# Designing a minibinder against a dirigent protein

The target is a dirigent protein from Bdelloidea.

Target sequence: MFASIITTTLFFWTISVTISLRPLFINQQTTFSERRSLITFDDITNTTDTPGVPVPSNYGGLNWENVLVLNGLNFSNPGTGYRTGVVSPPYLAFNGYGSPMTIESATASTLFTAHSFYSCAVWYDNITLAMVGSRSGTILFTKTVSLFIQNRTLVELNWPRIDSIHLTSICDWCCDAKHFTMDNLVVTF

Starting binder sequence: SLEEEIELLKRNLKAIRRAYRNMKQMYDNRVKSLENKIEDLANSEDADSPEGRREKRKYQRYLKTFKKRMGRMLKRLKKKIKEMEKELKELEAQ

Every structure here, and every gain, loss or tie in binding, is computed rather than measured.

## Around the target's D176

Problem: The Q25Y+R76G variant is a better binder than the starting design. Agree or disagree?

Solution: Disagree; it is predicted to bind far worse. Originally, the binder's Q25, on helix 1, only grazes target N77, while its R76, on helix 2, forms a salt bridge with target D176. The variant finds no reliable binding position. Glycine cannot supply that salt bridge, but this pair of changes does not separate their effects.

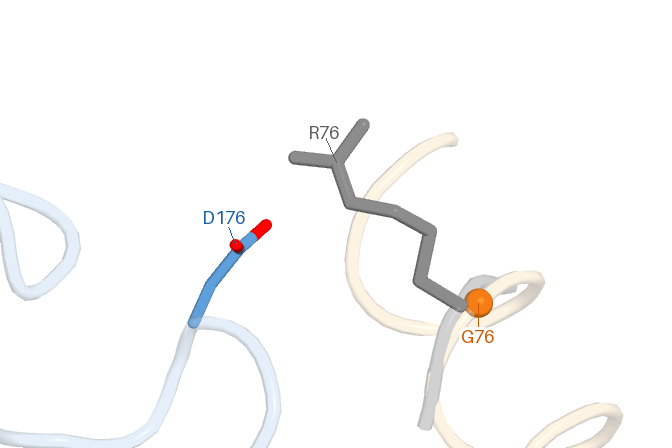
R76G beside target D176, overlaid on the earlier pose, with the old side chain gray, the new residue orange and the target's residues blue. In every panel, a dashed line is a polar contact in that particular model; the discussion ignores those that don't recur across predictions.

Problem: What consequence does M73Y have for binding?

Solution: Predicted binding becomes much weaker. Methionine on helix 2 nestles against target Y97, D176 and H179, whereas tyrosine yields no convincing complex. A broad, rigid ring probably cannot fit where the flexible chain does.

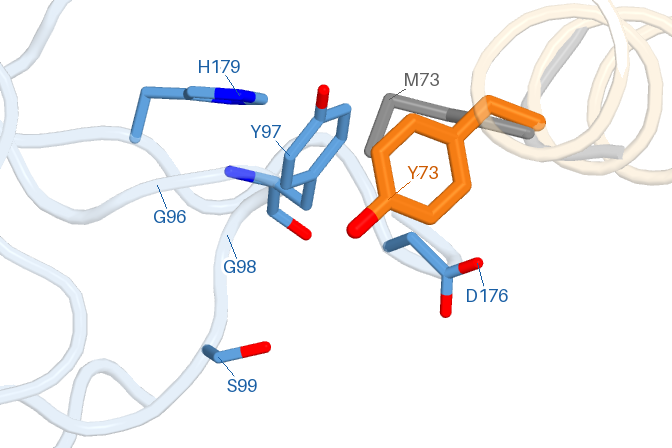
M73Y overlaid on the earlier pose, near target Y97, D176 and H179.

Problem: How does the R76Q variant compare with the starting design in affinity?

Solution: It falls far short in the prediction, with no dependable docking. Glutamine is polar, but it is shorter than arginine and uncharged. With position 76 changed alone, the salt bridge to target D176 looks important.

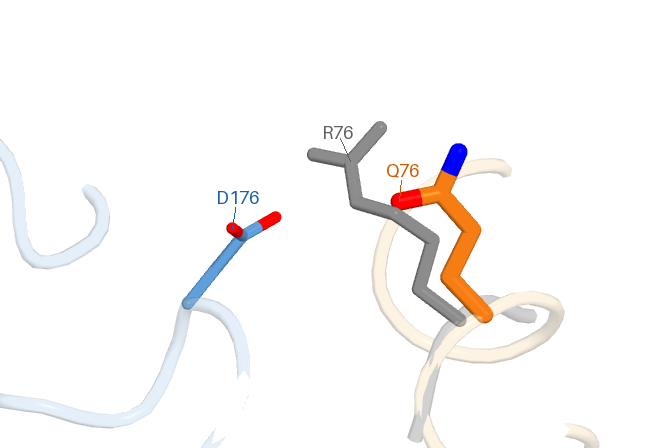
R76Q overlaid on the earlier pose, beside target D176.

## The aromatic loops around target Y124 and W173

Problem: True or false: relative to the starting design, A15W would favor binding.

Solution: False; predicted binding is essentially unaffected. Alanine on helix 1 touches target W173, and tryptophan also reaches target Y124, D125 and I149. The wider contact brings no evident benefit, so alanine stays.

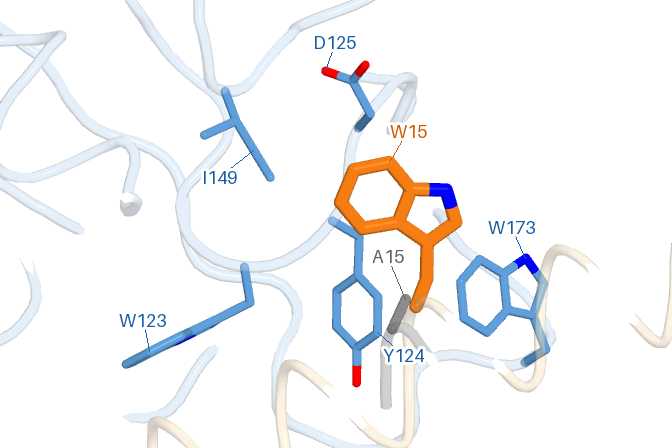
A15W among target Y124, D125, I149 and W173.

Problem: After A19Y, does the binder hold the target more or less avidly?

Solution: Much less avidly, the prediction suggests. The small alanine on helix 1 lies against target Y124, and with tyrosine the binder has no well-defined placement. Unlike binder position 15, this spot seems to lack room for a ring.

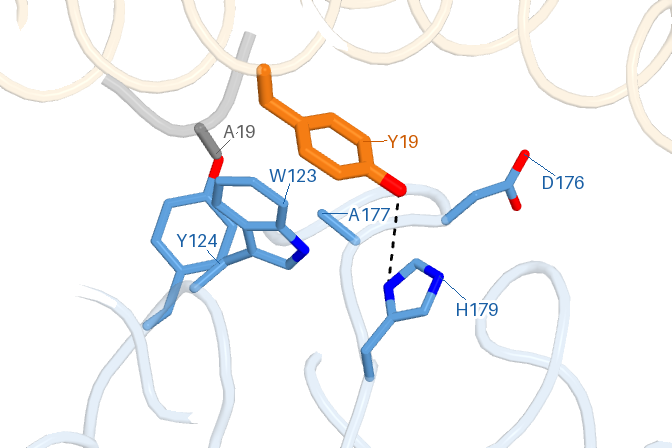
A19Y near target W123, Y124, D176, A177 and H179.

Problem: The N12V variant is a better binder than the starting design. Agree or disagree?

Solution: Disagree; it is predicted to bind worse. Asparagine on helix 1 rests on target W173. With valine, the binder shifts, and the new side chain only skims target A130, T168 and I170. Helix 2 is affected too: binder L77 loses target A177, and binder K80 loses target C175. A short, branched side chain may be poorly shaped to lie along the tryptophan.

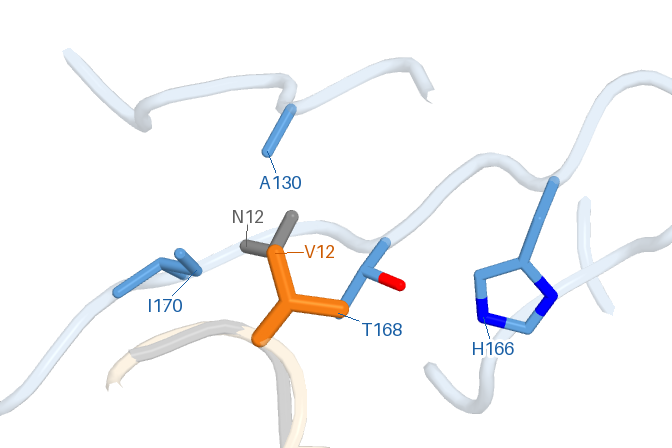
N12V near target A130, T168 and I170, with the old binder overlaid on the new pose.

Problem: What does I16W do to binding?

Solution: Computed binding becomes much weaker. Isoleucine on helix 1 packs against target Y124, but the tryptophan variant has no trustworthy pose. Both residues are hydrophobic, so size and shape are the likely trouble.

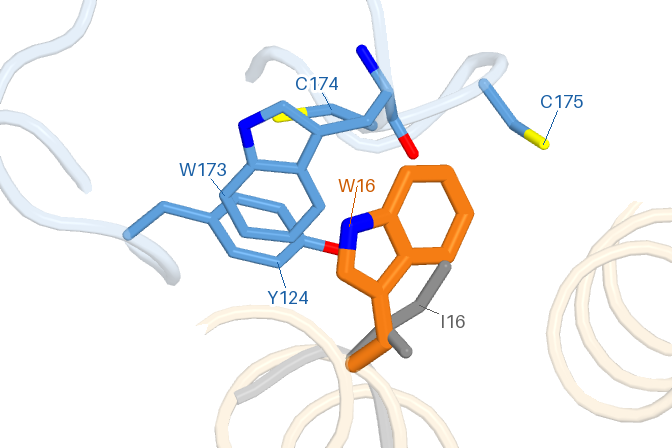
I16W overlaid on the earlier pose, near target Y124, W173, C174 and C175.

## Beside the target's A177 and H179

Problem: How does M23D+M84G compare with the starting design in affinity?

Solution: Its predicted affinity falls far short, and no clear binding arrangement emerges. Binder M23, on helix 1, originally contacts target W123 and A177, while binder M84 has no lasting target contact. Aspartate may put a charge in greasy surroundings, and glycine may loosen helix 2. Either or both could be responsible.

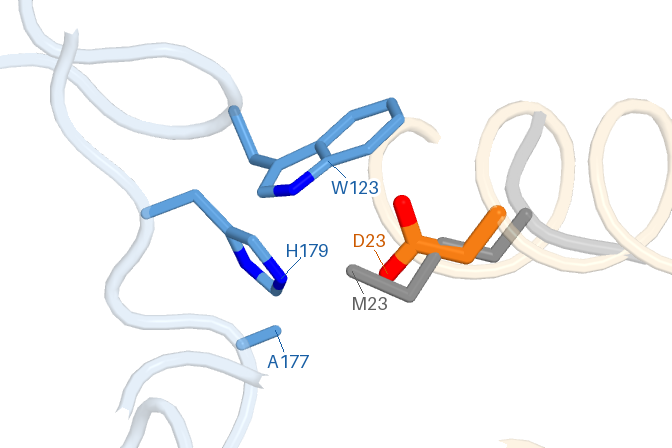
M23D overlaid on the earlier pose, near target W123, A177 and H179.

Problem: True or false: relative to the starting design, M73H would favor binding.

Solution: False; it is predicted to disfavor binding strongly. Histidine still touches target Y97 and D176, and adds a hydrogen bond to that tyrosine's backbone, but loses target H179. As with M73Y, a rigid ring with polar atoms seems a poor substitute for methionine. The starting design remains the best design so far.

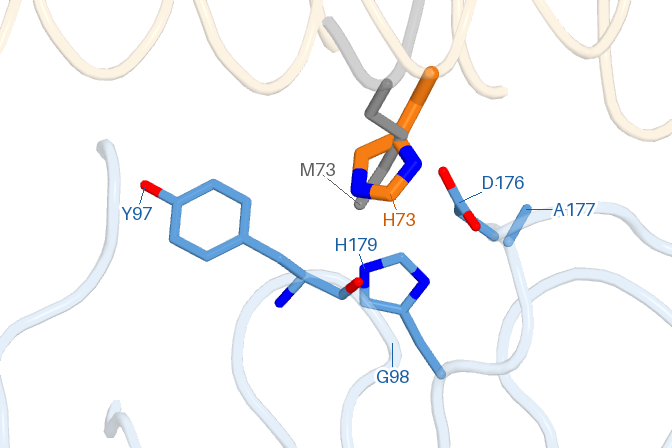
M73H among target Y97, D176, A177 and H179.

## Across the interface, from target P51 to W173

Problem: After M26F+R30Q, does the binder hold the target more or less avidly?

Solution: More avidly, according to the prediction, and both helix 1 changes are carried forward. Methionine at position 26 touches target F75, whereas phenylalanine meets target Y82 and W123. Arginine at position 30 lies against target T50 and P51, whereas glutamine just brushes the proline. Packing among aromatic rings plausibly explains the gain, though neither change is tested alone.

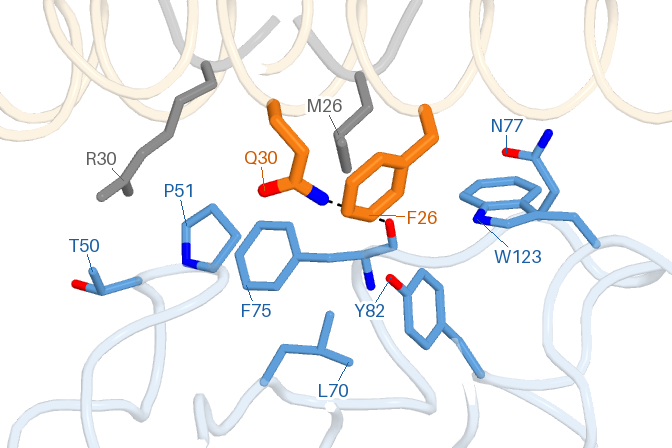
M26F+R30Q near target T50, P51, F75, Y82 and W123.

Problem: Adding N12R makes a better binder than the best design so far. Agree or disagree?

Solution: Agree; it is predicted to bind better, and the change is kept. Both side chains contact target W173, but arginine offers a long chain and a positive charge, which may suit the electron-rich ring. Elsewhere, binder F26 gains target N77 and binder N29 gains target S76, while binder I16 and Q25 lose target W173 and N77, respectively. The benefit may therefore not be purely local.

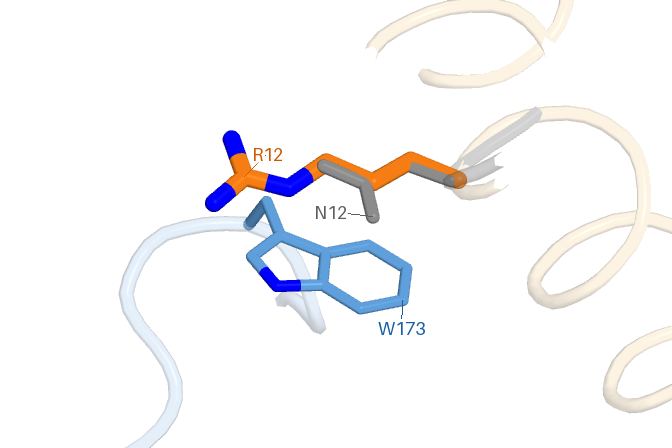
N12R beside target W173.

Problem: What consequence does M23A have for binding?

Solution: Essentially none is predicted, so methionine stays. Alanine keeps target W123 but loses target A177, and binder M73 loses target Y97 and H179. A long side chain appears dispensable at position 23 in this design, which hints that lost bulk alone does not explain the M23D+M84G result.

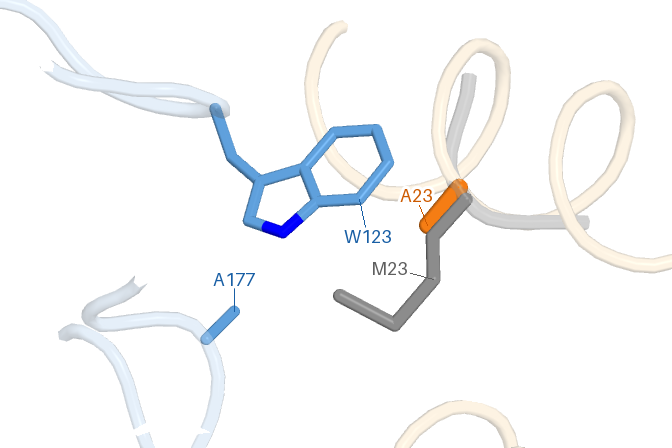
M23A beside target W123 and A177.

Problem: How does I16W+L77M compare with the best design so far in affinity?

Solution: Its modelled affinity falls far short. Position 16 trades target Y124 for target W173, C174 and C175, with a hydrogen bond to that tryptophan's backbone. On helix 2, leucine sits against target C175 and A177, but methionine only grazes target Y124 and A177. Binder A15, F26 and K80 also lose contacts. I16W is a suspect, given its earlier result alone, but L77M may contribute; neither is kept.

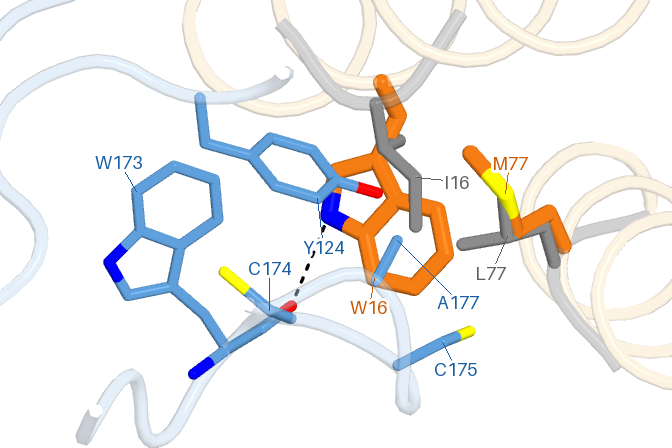
I16W+L77M among target Y124, W173, C174, C175 and A177.

Problem: True or false: relative to the best design so far, M73L would favor binding.

Solution: False; predicted binding is about the same, and methionine stays. Leucine holds on to target D176 and A177 while giving up target Y97 and H179. Losing that histidine contact is thus unlikely to explain M73H by itself. A nonpolar side chain without a ring seems to be what matters.

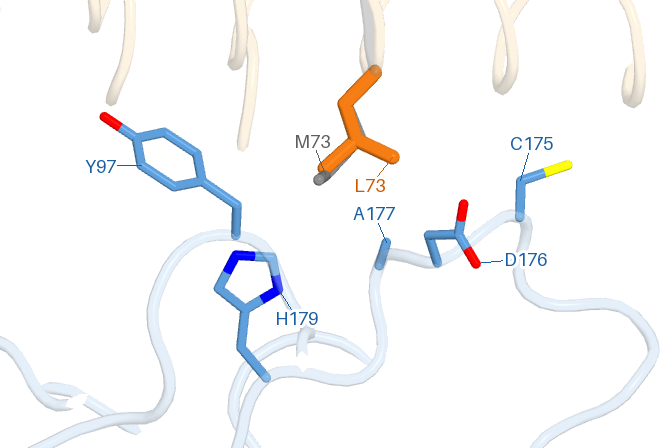
M73L near target Y97, D176, A177 and H179.

Problem: After N22L, does the binder hold the target more or less avidly?

Solution: Apparently neither; computed binding looks unchanged. Asparagine on helix 1 touches target W123, and leucine adds target G79. Binder S33 and Y62 gain contacts with target F75 and T50, respectively, and binder R69 gains a hydrogen bond to target Y97. The contacts do not explain the tie, and asparagine stays.

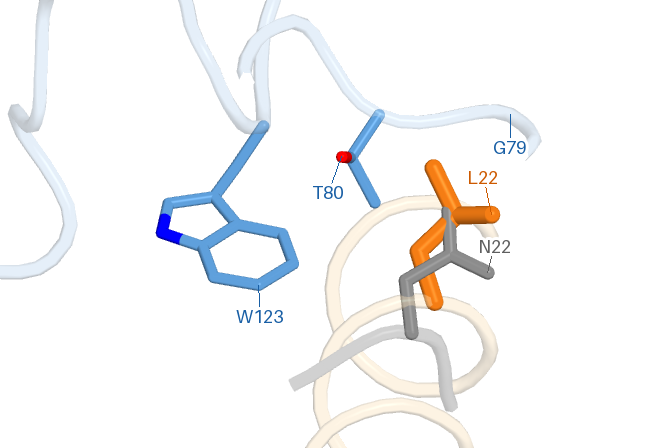
N22L near target G79, T80 and W123.

## The target's T50 loop and W173

Problem: The Q30S variant is a better binder than the best design so far. Agree or disagree?

Solution: Agree; it is predicted to bind better, and serine is carried forward. It retains glutamine's contact with target P51 and adds a hydrogen bond to target T50. Binder R18 gains a hydrogen bond to the backbone of target G79, binder F26 trades target N77 for P51, and binder N29 switches from packing to hydrogen bonding with target S76. A smaller residue may let helix 1 settle against these loops.

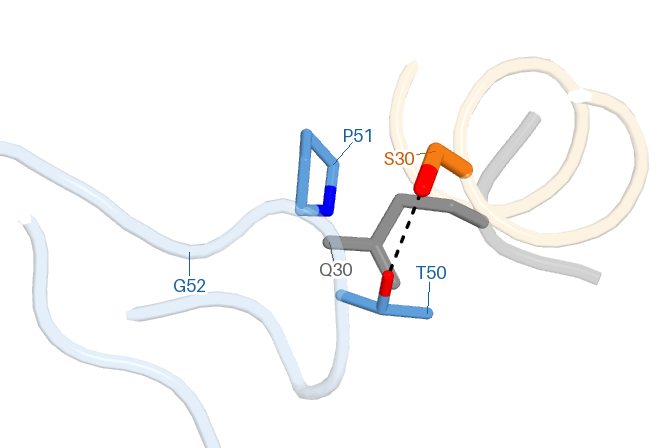
Q30S beside target T50, P51 and G52.

Problem: What does S30G do to binding?

Solution: Predicted binding is about unchanged, so serine stays. Glycine loses target P51 but hydrogen bonds to target T50 through its backbone. Binder F26 and N29 also engage that threonine, and binder Y62 bonds to the backbone of target P51, while binder R18 loses its bond to target G79. Small size may matter more than serine's hydroxyl.

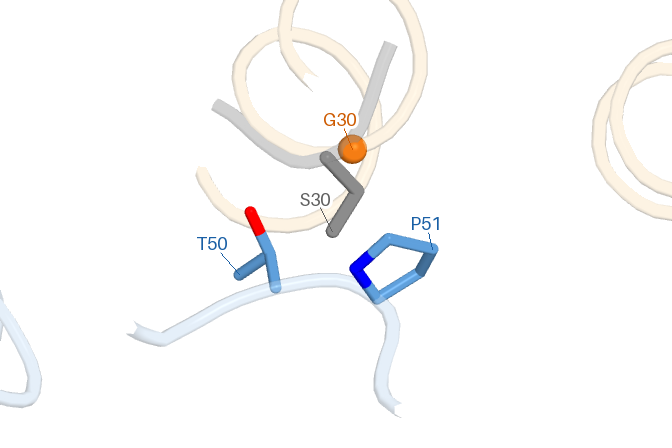
S30G beside target T50 and P51.

Problem: How does the R12K variant compare with the best design so far in affinity?

Solution: It is a close match in the prediction, and arginine stays. Lysine rests against target W173 as arginine does. This fits the idea that a long, positive side chain suits that ring better than asparagine or valine.

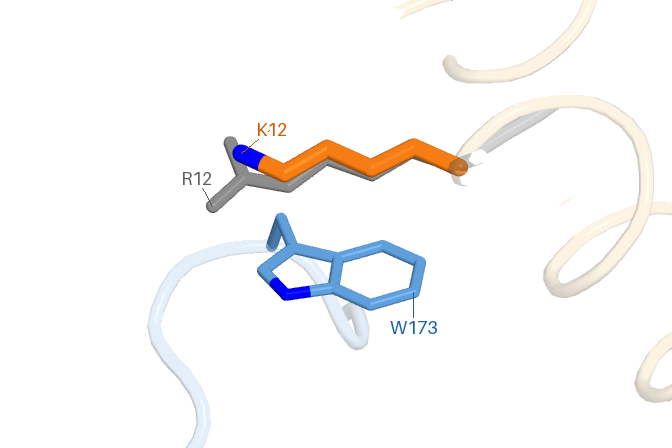
R12K beside target W173.

## The whole interface

The best design overall carries N12R+M26F+R30S relative to the start, and is predicted to bind far better.

Final binder sequence: SLEEEIELLKRRLKAIRRAYRNMKQFYDNSVKSLENKIEDLANSEDADSPEGRREKRKYQRYLKTFKKRMGRMLKRLKKKIKEMEKELKELEAQ

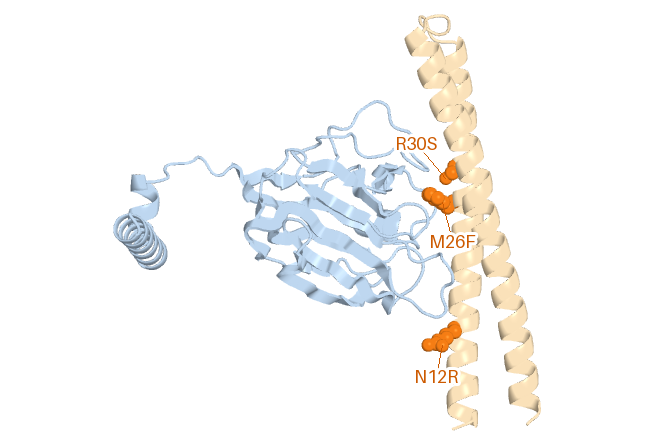
The final complex, with the target pale blue, the binder pale orange and the side chains from N12R+M26F+R30S as orange spheres.

What does this target want from a binder? Its site is made mostly of loops and is rich in aromatic residues. On binder helix 2, the predictions favor arginine at 76 to pair with target D176, and methionine or leucine at 73. Binder L77 and K80 pack nearby against target C175, though neither is tested alone.

On helix 1, they favor arginine or lysine at 12 against target W173, with isoleucine at 16 and alanine at 19 against target Y124. They also favor a small residue, serine or glycine, at 30 beside target T50. Phenylalanine at 26 sits among target P51, L70, F75, Y82 and W123 and looks worth keeping, although its own effect is never isolated. Binder positions 15, 22 and 23 tolerate tryptophan, leucine and alanine, respectively.

The predictions argue against bulky aromatics at binder positions 16 and 19, tyrosine or histidine at 73, valine at 12, losing the charge at 76, and the M23D+M84G pair. They seem to favor side chains that fit the local space and charge over those that simply touch more of the target.